User: What is the target, and where does this nanobody sit on it?

Target sequence: MLTLFTNRFQAFQCPQGVPVRITLGAPRFKLPYSLTHSVRELAPRRDYLSQPEPEFTTAYRADLDQLGPERIAARLRQITQAEGDHRLVLLCFEDLAKPGLWCHRRVFAAWWKDVTGDEVRELSPMDQQGTLI

Starting nanobody (VHH): QVQLVESGGGLVQAGGSLRLSCAASGSTSGLLEMGWYRQAPGKQRELVAAIDMDGIIDYGDFVKGRFTISRGNAKNTVYLQMNSLSVEDTAVYYCAALLLDGDNRLRFYWGQGTQVTVSS

Modelled complex:
Amino acid sequence: MLTLFTNRFQAFQCPQGVPVRITLGAPRFKLPYSLTHSVRELAPRRDYLSQPEPEFTTAYRADLDQLGPERIAARLRQITQAEGDHRLVLLCFEDLAKPGLWCHRRVFAAWWKDVTGDEVRELSPMDQQGTLI
Amino acid sequence: QVQLVESGGGLVQAGGSLRLSCAASGSTSGLLEMGWYRQAPGKQRELVAAIDMDGIIDYGDFVKGRFTISRGNAKNTVYLQMNSLSVEDTAVYYCAALLLDGDNRLRFYWGQGTQVTVSS
């Protein structure tokens, strides 16, 4: 069983699930939680990182298509088995609540729904507030 | 916002060595990675080497142990030691920096490039 969410590093909290980094680099700022899992296959490649959103999206989706949903799910299930929690929260830097910002995690969520039918929900500040305290 | 200054390029005979240097200045607080890319005439720009702030290194496949990237932690400076150079290494070499900018977006910043020419 595999349940996927997305969030940013600064907003993640442990009750939400298992944090999984999907970026090329790790955050340089201090985190109040342990971040031990990384899935580099879901990070964008450097050669299109600076491209405008349409070109980035095309290239990133092509990378995901080449991996395929079954290989990605198998990789992610290794983490769910190791942690004993089926809920994975895929993390990167961008604050998607800000107007005009976009991130590959949103492209992944759309692609995953397209190819599997399963939702990947972006955890909101309201979800975080409801989970805190 | 960030400025990158490369140095150390030039003309060298095949089998020779060069060391490239790059210094980042300006707004470097969001720096995640520095590295080197190259572009030969008529070819696409390709990764040579990258090093992140934790010291994790990636090399382009063509490097095959001939080049070594290193970083001076205190100065936001990277070096590329290039050994066993061949004519195929002739290119403009660009320093690159990956930063989180003020909008929390990952962006690459590029130097002007330094020419490396390997003569047979």
């Amino acid at each position: 069983m595999l349940t996927l969410f997305t969030n940013r590093f600064q907003a993640f909290q442990c009750p939400q699930g298992v944090p999984v980094r999907i970026t090329l680099g790790a955050p340089r700022f201090k985190l109040p939680y342990s971040l031990t899992h990384s899935v580099r296959e879901l990070a964008p490649r450097r050669d299109y990182l600076s491209q405008p959103e349409p070109e980035f999206t095309t290239a990133y989706r092509a990378d995901l298509d080449q991996l395929g949903p079954e290989r990605i799910a198998a990789r992610l299930r290794q983490i769910t088995q190791a942690e004993g929690d089926h809920r994975l929260v895929l993390l990167c830097f961008e604050d998607l609540a800000k107007p005009g910002l976009w991130c590959h995690r949103r492209v992944f969520a759309a692609w995953w729904k397209d190819v599997t039918g399963d939702e990947v929900r972006e955890l909101s500040p309201m979800d975080q507030q409801g989970t805190l305290i | 916002q960030v400025q990158l200054v490369e140095s150390g390029g030039g003309l060298v005979q095949a089998g020779g060595s060069l060391r490239l240097s790059c210094a980042a200045s300006g707004s470097t607080s969001g720096l995640l990675e520095m590295g080197w890319y190259r572009q030969a005439p008529g070819k696409q720009r390709e990764l040579v080497a990258a090093i992140d702030m934790d010291g994790i290194i990636d090399y382009g496949d063509f490097v095959k142990g001939r080049f070594t990237i290193s970083r001076g932690n205190a100065k936001n400076t990277v070096y590329l030691q290039m050994n066993s150079l061949s004519v195929e290494d002739t290119a403009v070499y660009y320093c690159a920096a990956l930063l989180l900018d003020g909008d929390n977006r990952l962006r690459f910043y590029w130097g002007q490039g330094t020419q490396v020419t390997v003569s047979s």

Model: The target is a DUF488 domain-containing protein. The site is mostly loops, with some helix and strand. It combines target arginines R21, R28, R40 and R46 with hydrophobic residues such as L49, F93 and W102, and the acidic E94. All structures and binding effects here are computational predictions, not experimental measurements. Numbering is sequential along each chain and follows no antibody scheme.

User: The first trial is D58Q, in CDR2. Is this variant predicted to be the better binder?

Model: No, it is predicted to be worse. Binder D58 forms salt bridges with target R40 and R46, while the variant has no reliable binding pose. Glutamine is polar but uncharged, so lost attraction to those arginines is the likely cause. D58 stays.

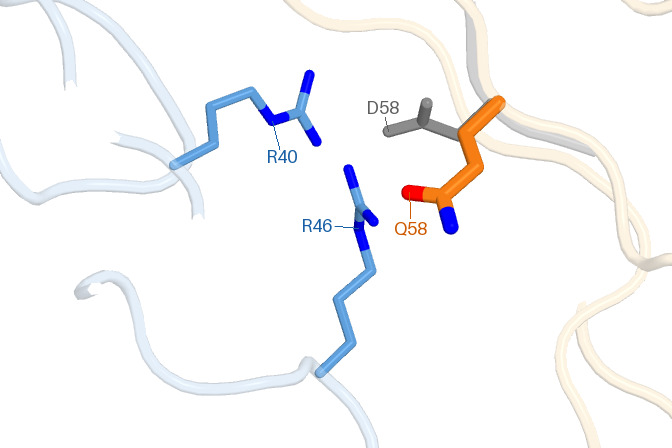
D58Q overlaid on the earlier pose, with the old side chain gray, the new one orange, and target R40 and R46 blue. Throughout, dashed lines are the polar contacts of just the one model drawn; the description keeps to bonds found in a majority of the models.

User: Does R105F, in CDR3, compromise recognition of the target?

Model: Yes, predicted recognition suffers. Binder R105 rests against target W102. A phenyl ring might seem a natural partner for tryptophan, but the variant cannot be placed with confidence, suggesting that arginine's charge or flexible reach matters. The starting design stands.

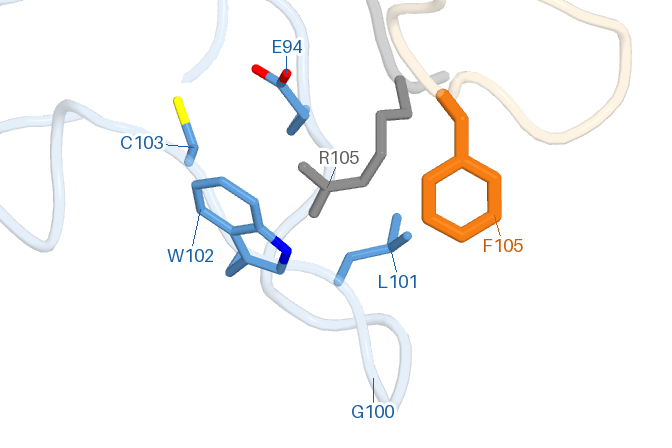
R105F overlaid on the earlier pose, with target E94, L101 and W102.

User: Would L32H, in CDR1, hurt the binder's grip?

Model: No, it is expected to improve it. Binder L32 lies against target R28 and F93. Histidine keeps both contacts, adds target P27 and hydrogen-bonds to the backbone of target A26, which leucine's side chain cannot do. Elsewhere, binder L98 meets target L49, and binder R105 gains a salt bridge with target E94. L32H is carried forward.

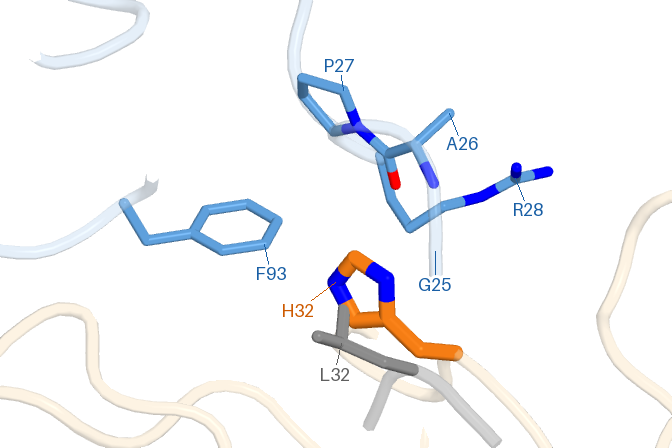
L32H with target G25, A26, P27, R28 and F93.

User: How would you categorise D54G, in CDR2: affinity-enhancing, reducing or neutral?

Model: Strongly affinity-reducing, by prediction. Binder D54 only grazes target A26, yet the glycine variant has no dependable pose. That faint contact does not explain so large a loss. The swap is dropped.

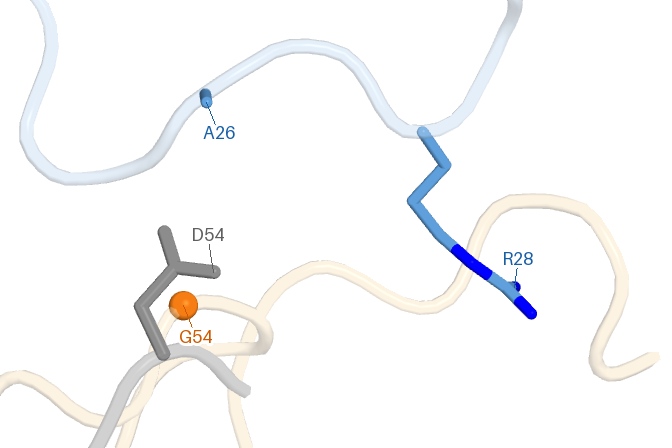
D54G with target A26 and R28.

User: Is R105Y predicted to bind better than the best design so far?

Model: No, predicted worse. Binder R105 now pairs with target E94, lies against target W102 and hydrogen-bonds to its backbone. The tyrosine variant has no convincing placement. Both aromatic replacements remove the positive charge, which may be their shared weakness. R105 stays.

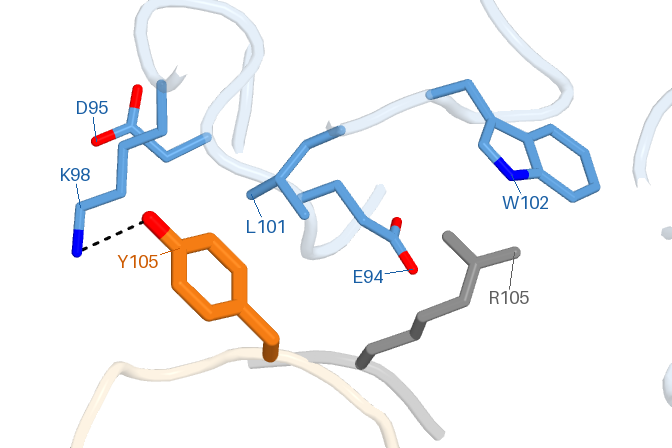
R105Y with target E94, D95, K98, L101 and W102.

User: Does F108L, in CDR3, compromise recognition?

Model: No, modelled recognition improves. Binder F108 presses against target R46 and L49, whereas leucine only brushes these and target S50. Binder framework residue Y37 gains contact with target R46, while binder L98 loses target L49. A smaller side chain may let the surfaces settle better, though the contacts alone do not establish that. F108L is kept.

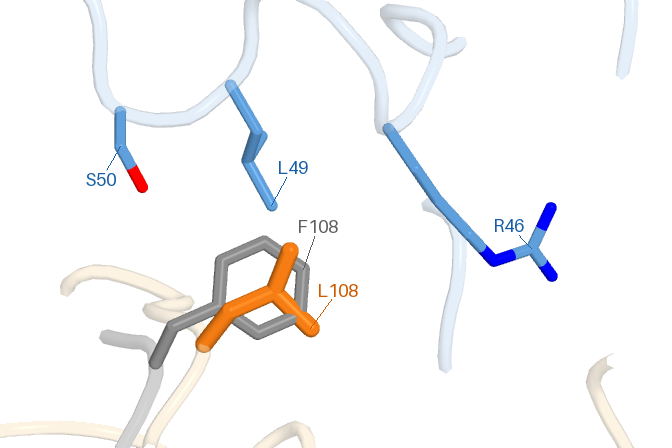
F108L with target R46, L49 and S50.

User: Would H32A+D54G weaken the binder's hold?

Model: No, the computed hold improves, and the pose shifts. Binder A32 gives up histidine's contacts with target P27 and R28, keeps G25 and F93, and bonds to the backbone of target A26 through its own backbone. Binder D54, by now paired with target R28, becomes a glycine that skims target A26.

Binder D52 gains a salt bridge with target R21 and contacts with G25 and A26, while CDR3 loses contacts, including binder R105's bridge to target E94. Smaller side chains may permit this new seating. D54G alone was harmful in an earlier design, so context seems to matter, and neither swap earns sole credit. Both are carried forward.

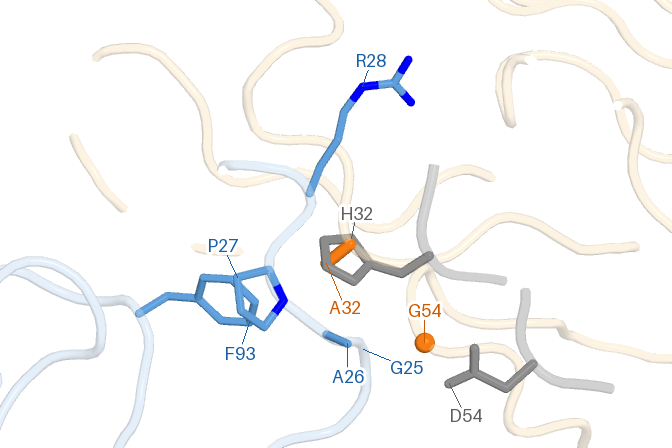
H32A+D54G with target G25, A26, P27, R28 and F93.

User: Is D52A+L100V, spanning CDR2 and CDR3, affinity-enhancing, reducing or neutral?

Model: It is predicted to reduce affinity sharply. Binder D52 pairs with target R21 and sits against G25 and A26, while binder L100 leans on target F93. The variant has no trustworthy pose. Alanine removes the charge and valine shortens the hydrophobic reach, so either or both could be responsible. Neither is kept.

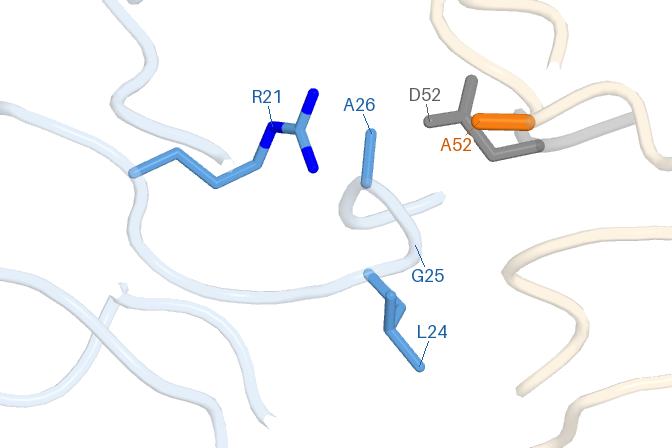
D52A with target R21, L24, G25 and A26.

User: Is the CDR1 variant L31S predicted to be the better binder?

Model: No, predicted far worse. Leucine and serine both make only glancing contact with target A26 and R28. However, binder A32 loses its backbone bond to target A26 and its contact with F93, and binder L47 leaves target R46. Binder R105 regains its bonds to target E94 and W102, without rescuing the result. Leucine may help hold CDR1 in shape, and it stays.

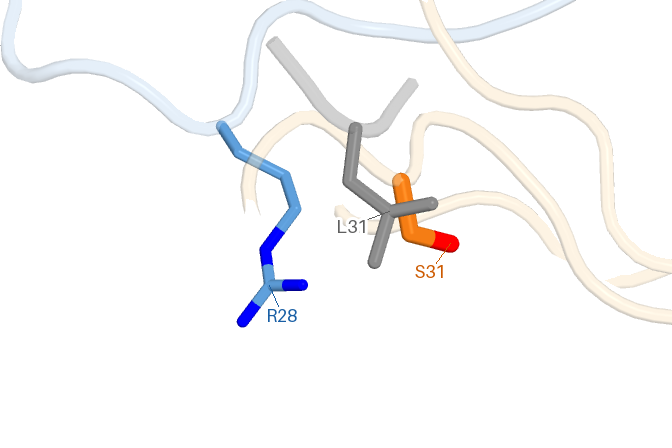
L31S with target R28.

User: Does A32N+G54D compromise recognition?

Model: No, predicted recognition is about the same. Binder N32 still touches target G25 and bonds to the A26 backbone, but lacks alanine's contact with target F93. Binder D54 gains a salt bridge with target R28, while binder D52 loses its bridge to target R21 and its neighbouring contacts. One charge pair may be offsetting the other. The binder keeps A32 and G54.

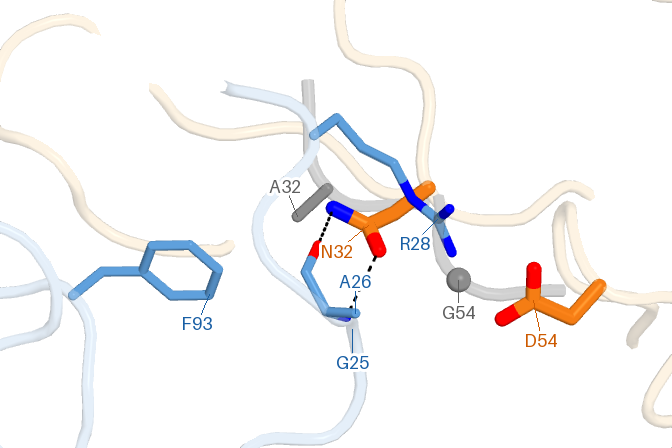
A32N+G54D with target G25, A26, R28 and F93.

User: Would G30N, in CDR1, hurt the grip?

Model: No, binding is expected to hold steady. Binder G30 has no consistent partner, and asparagine just reaches target F29. Binder R105 also gains a hydrogen bond to the backbone of target W102, with no evident net benefit. The swap is not adopted.

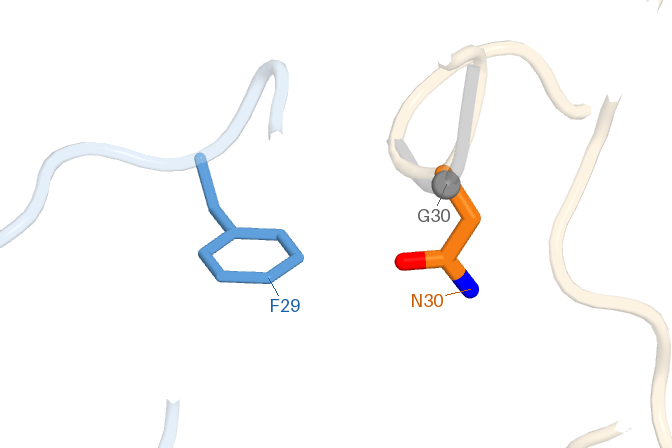
G30N with target F29.

User: Which category fits I56E, in CDR2: affinity-enhancing, reducing or neutral?

Model: Affinity-neutral, as modelled. Binder I56 lightly touches target R21 and R40. Glutamate forms salt bridges with both and lies along R40, but binder L106 loses its backbone hydrogen bond to target E94. That loss, or the cost of stripping water from the charges, may cancel the gain. I56 stays.

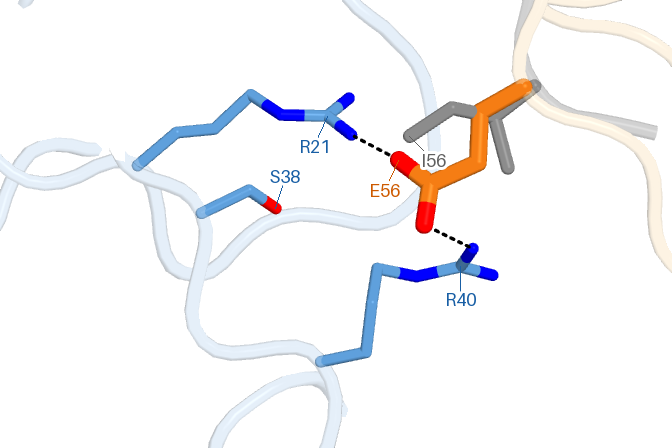
I56E with target R21, S38 and R40.

User: Is L31W+L108Y predicted to beat the best design so far?

Model: No, it is predicted to bind much worse. Binder L31 grazes target A26 and R28, and binder L108 grazes target S50. With two bulky aromatics in their place, no reliable pose emerges. Crowding is plausible, but this trial cannot say at which position. Both leucines stay.

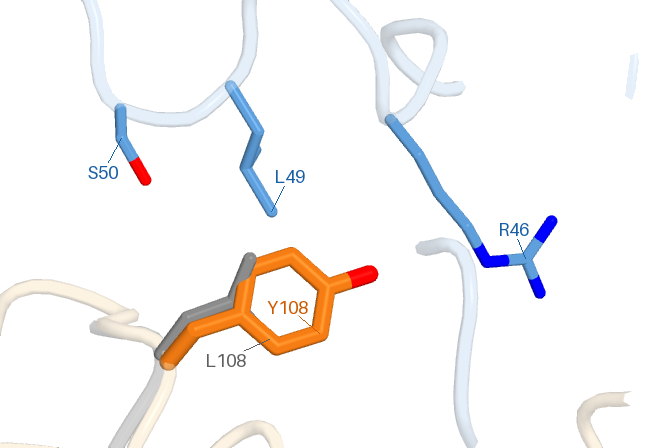
L108Y with target R46, L49 and S50.

User: Does G54L+L106G compromise recognition?

Model: Yes, severely, according to the prediction. Binder G54 sits just within reach of target A26. In CDR3, binder L106 rests on target F93 and bonds through its backbone to target E94. The variant's placement is uncertain. Added bulk in CDR2 could clash, while glycine in CDR3 removes a hydrophobic contact and could loosen the loop. These effects cannot be separated, and both swaps are dropped.

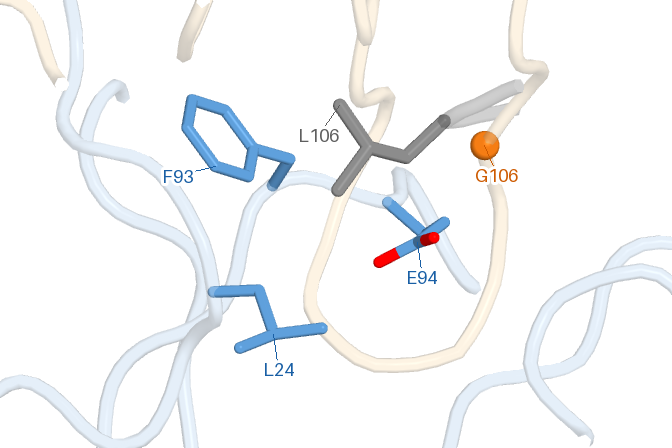
L106G overlaid on the earlier pose, with target L24, F93 and E94.

User: Would G102E, in CDR3, loosen the binder's grip?

Model: No, the predicted grip improves. Binder G102 has no lasting target contact, and glutamate only brushes target K98. Elsewhere, binder L31, D103 and N104 settle against target R28, L101 and F93, respectively. Binder A32 loses target F93, and binder L106 loses its bond to target E94. Attraction to the lysine or a repositioned loop may help, although the new glutamate forms no salt bridge. G102E is kept.

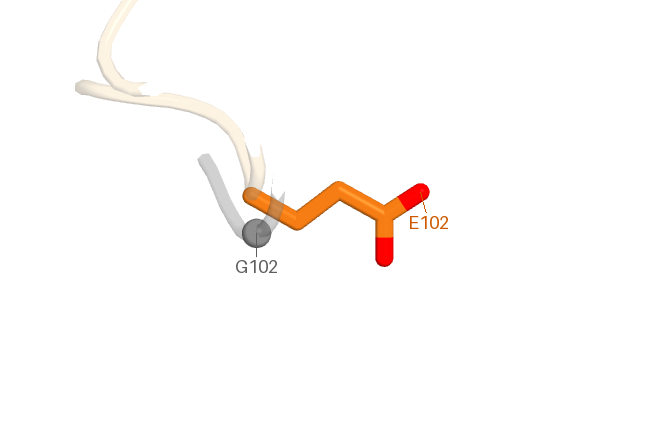
G102E, with no target residue close enough to be drawn.

User: Which design comes out best overall?

Model: The one carrying L32A+D54G+G102E+F108L. It is predicted to bind far better than the start, and its interface is modelled with confidence.

Final sequence: QVQLVESGGGLVQAGGSLRLSCAASGSTSGLAEMGWYRQAPGKQRELVAAIDMGGIIDYGDFVKGRFTISRGNAKNTVYLQMNSLSVEDTAVYYCAALLLDEDNRLRLYWGQGTQVTVSS

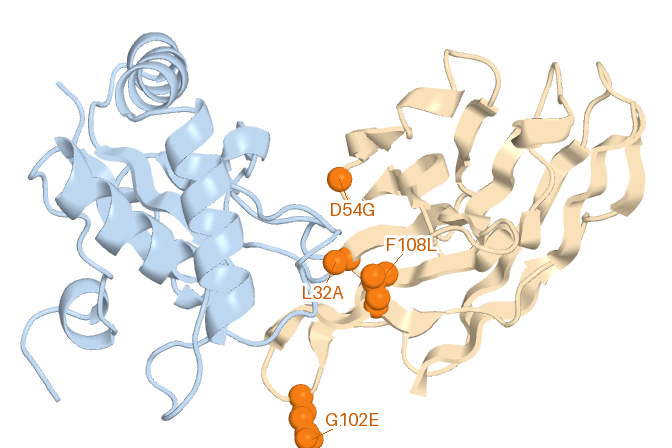
The whole final complex, with the target pale blue, the binder pale orange and side chains that differ from the start as orange spheres.

User: What does this target want from a binder?

Model: The predictions favor acidic side chains facing its arginines: binder D58 with target R40 and R46, binder E33 with target R46, and binder D52 with target R21. Of these, only D58 is tested alone. Extra salt bridges need not help, as I56E shows.

In CDR3, they favor binder R105 against target E94 and W102, with binder leucines 100 and 106 on target F93, though those leucines are changed only in paired swaps. Along the target loop from G25 to R28, they favor binder L31 and M53, plus a hydrogen bond from binder position 32 to the backbone of target A26. Binder A32 with G54 suits this arrangement, and N32 with D54 does about as well. Leucine is preferred over phenylalanine at binder position 108, and glutamate over glycine at 102.

On the binder, the predictions argue against neutralising D58, putting aromatics at 105 or serine at 31, and making the paired swaps D52A+L100V, L31W+L108Y or G54L+L106G. They support glycine at 54 only in a suitable context, here alongside A32 and L108.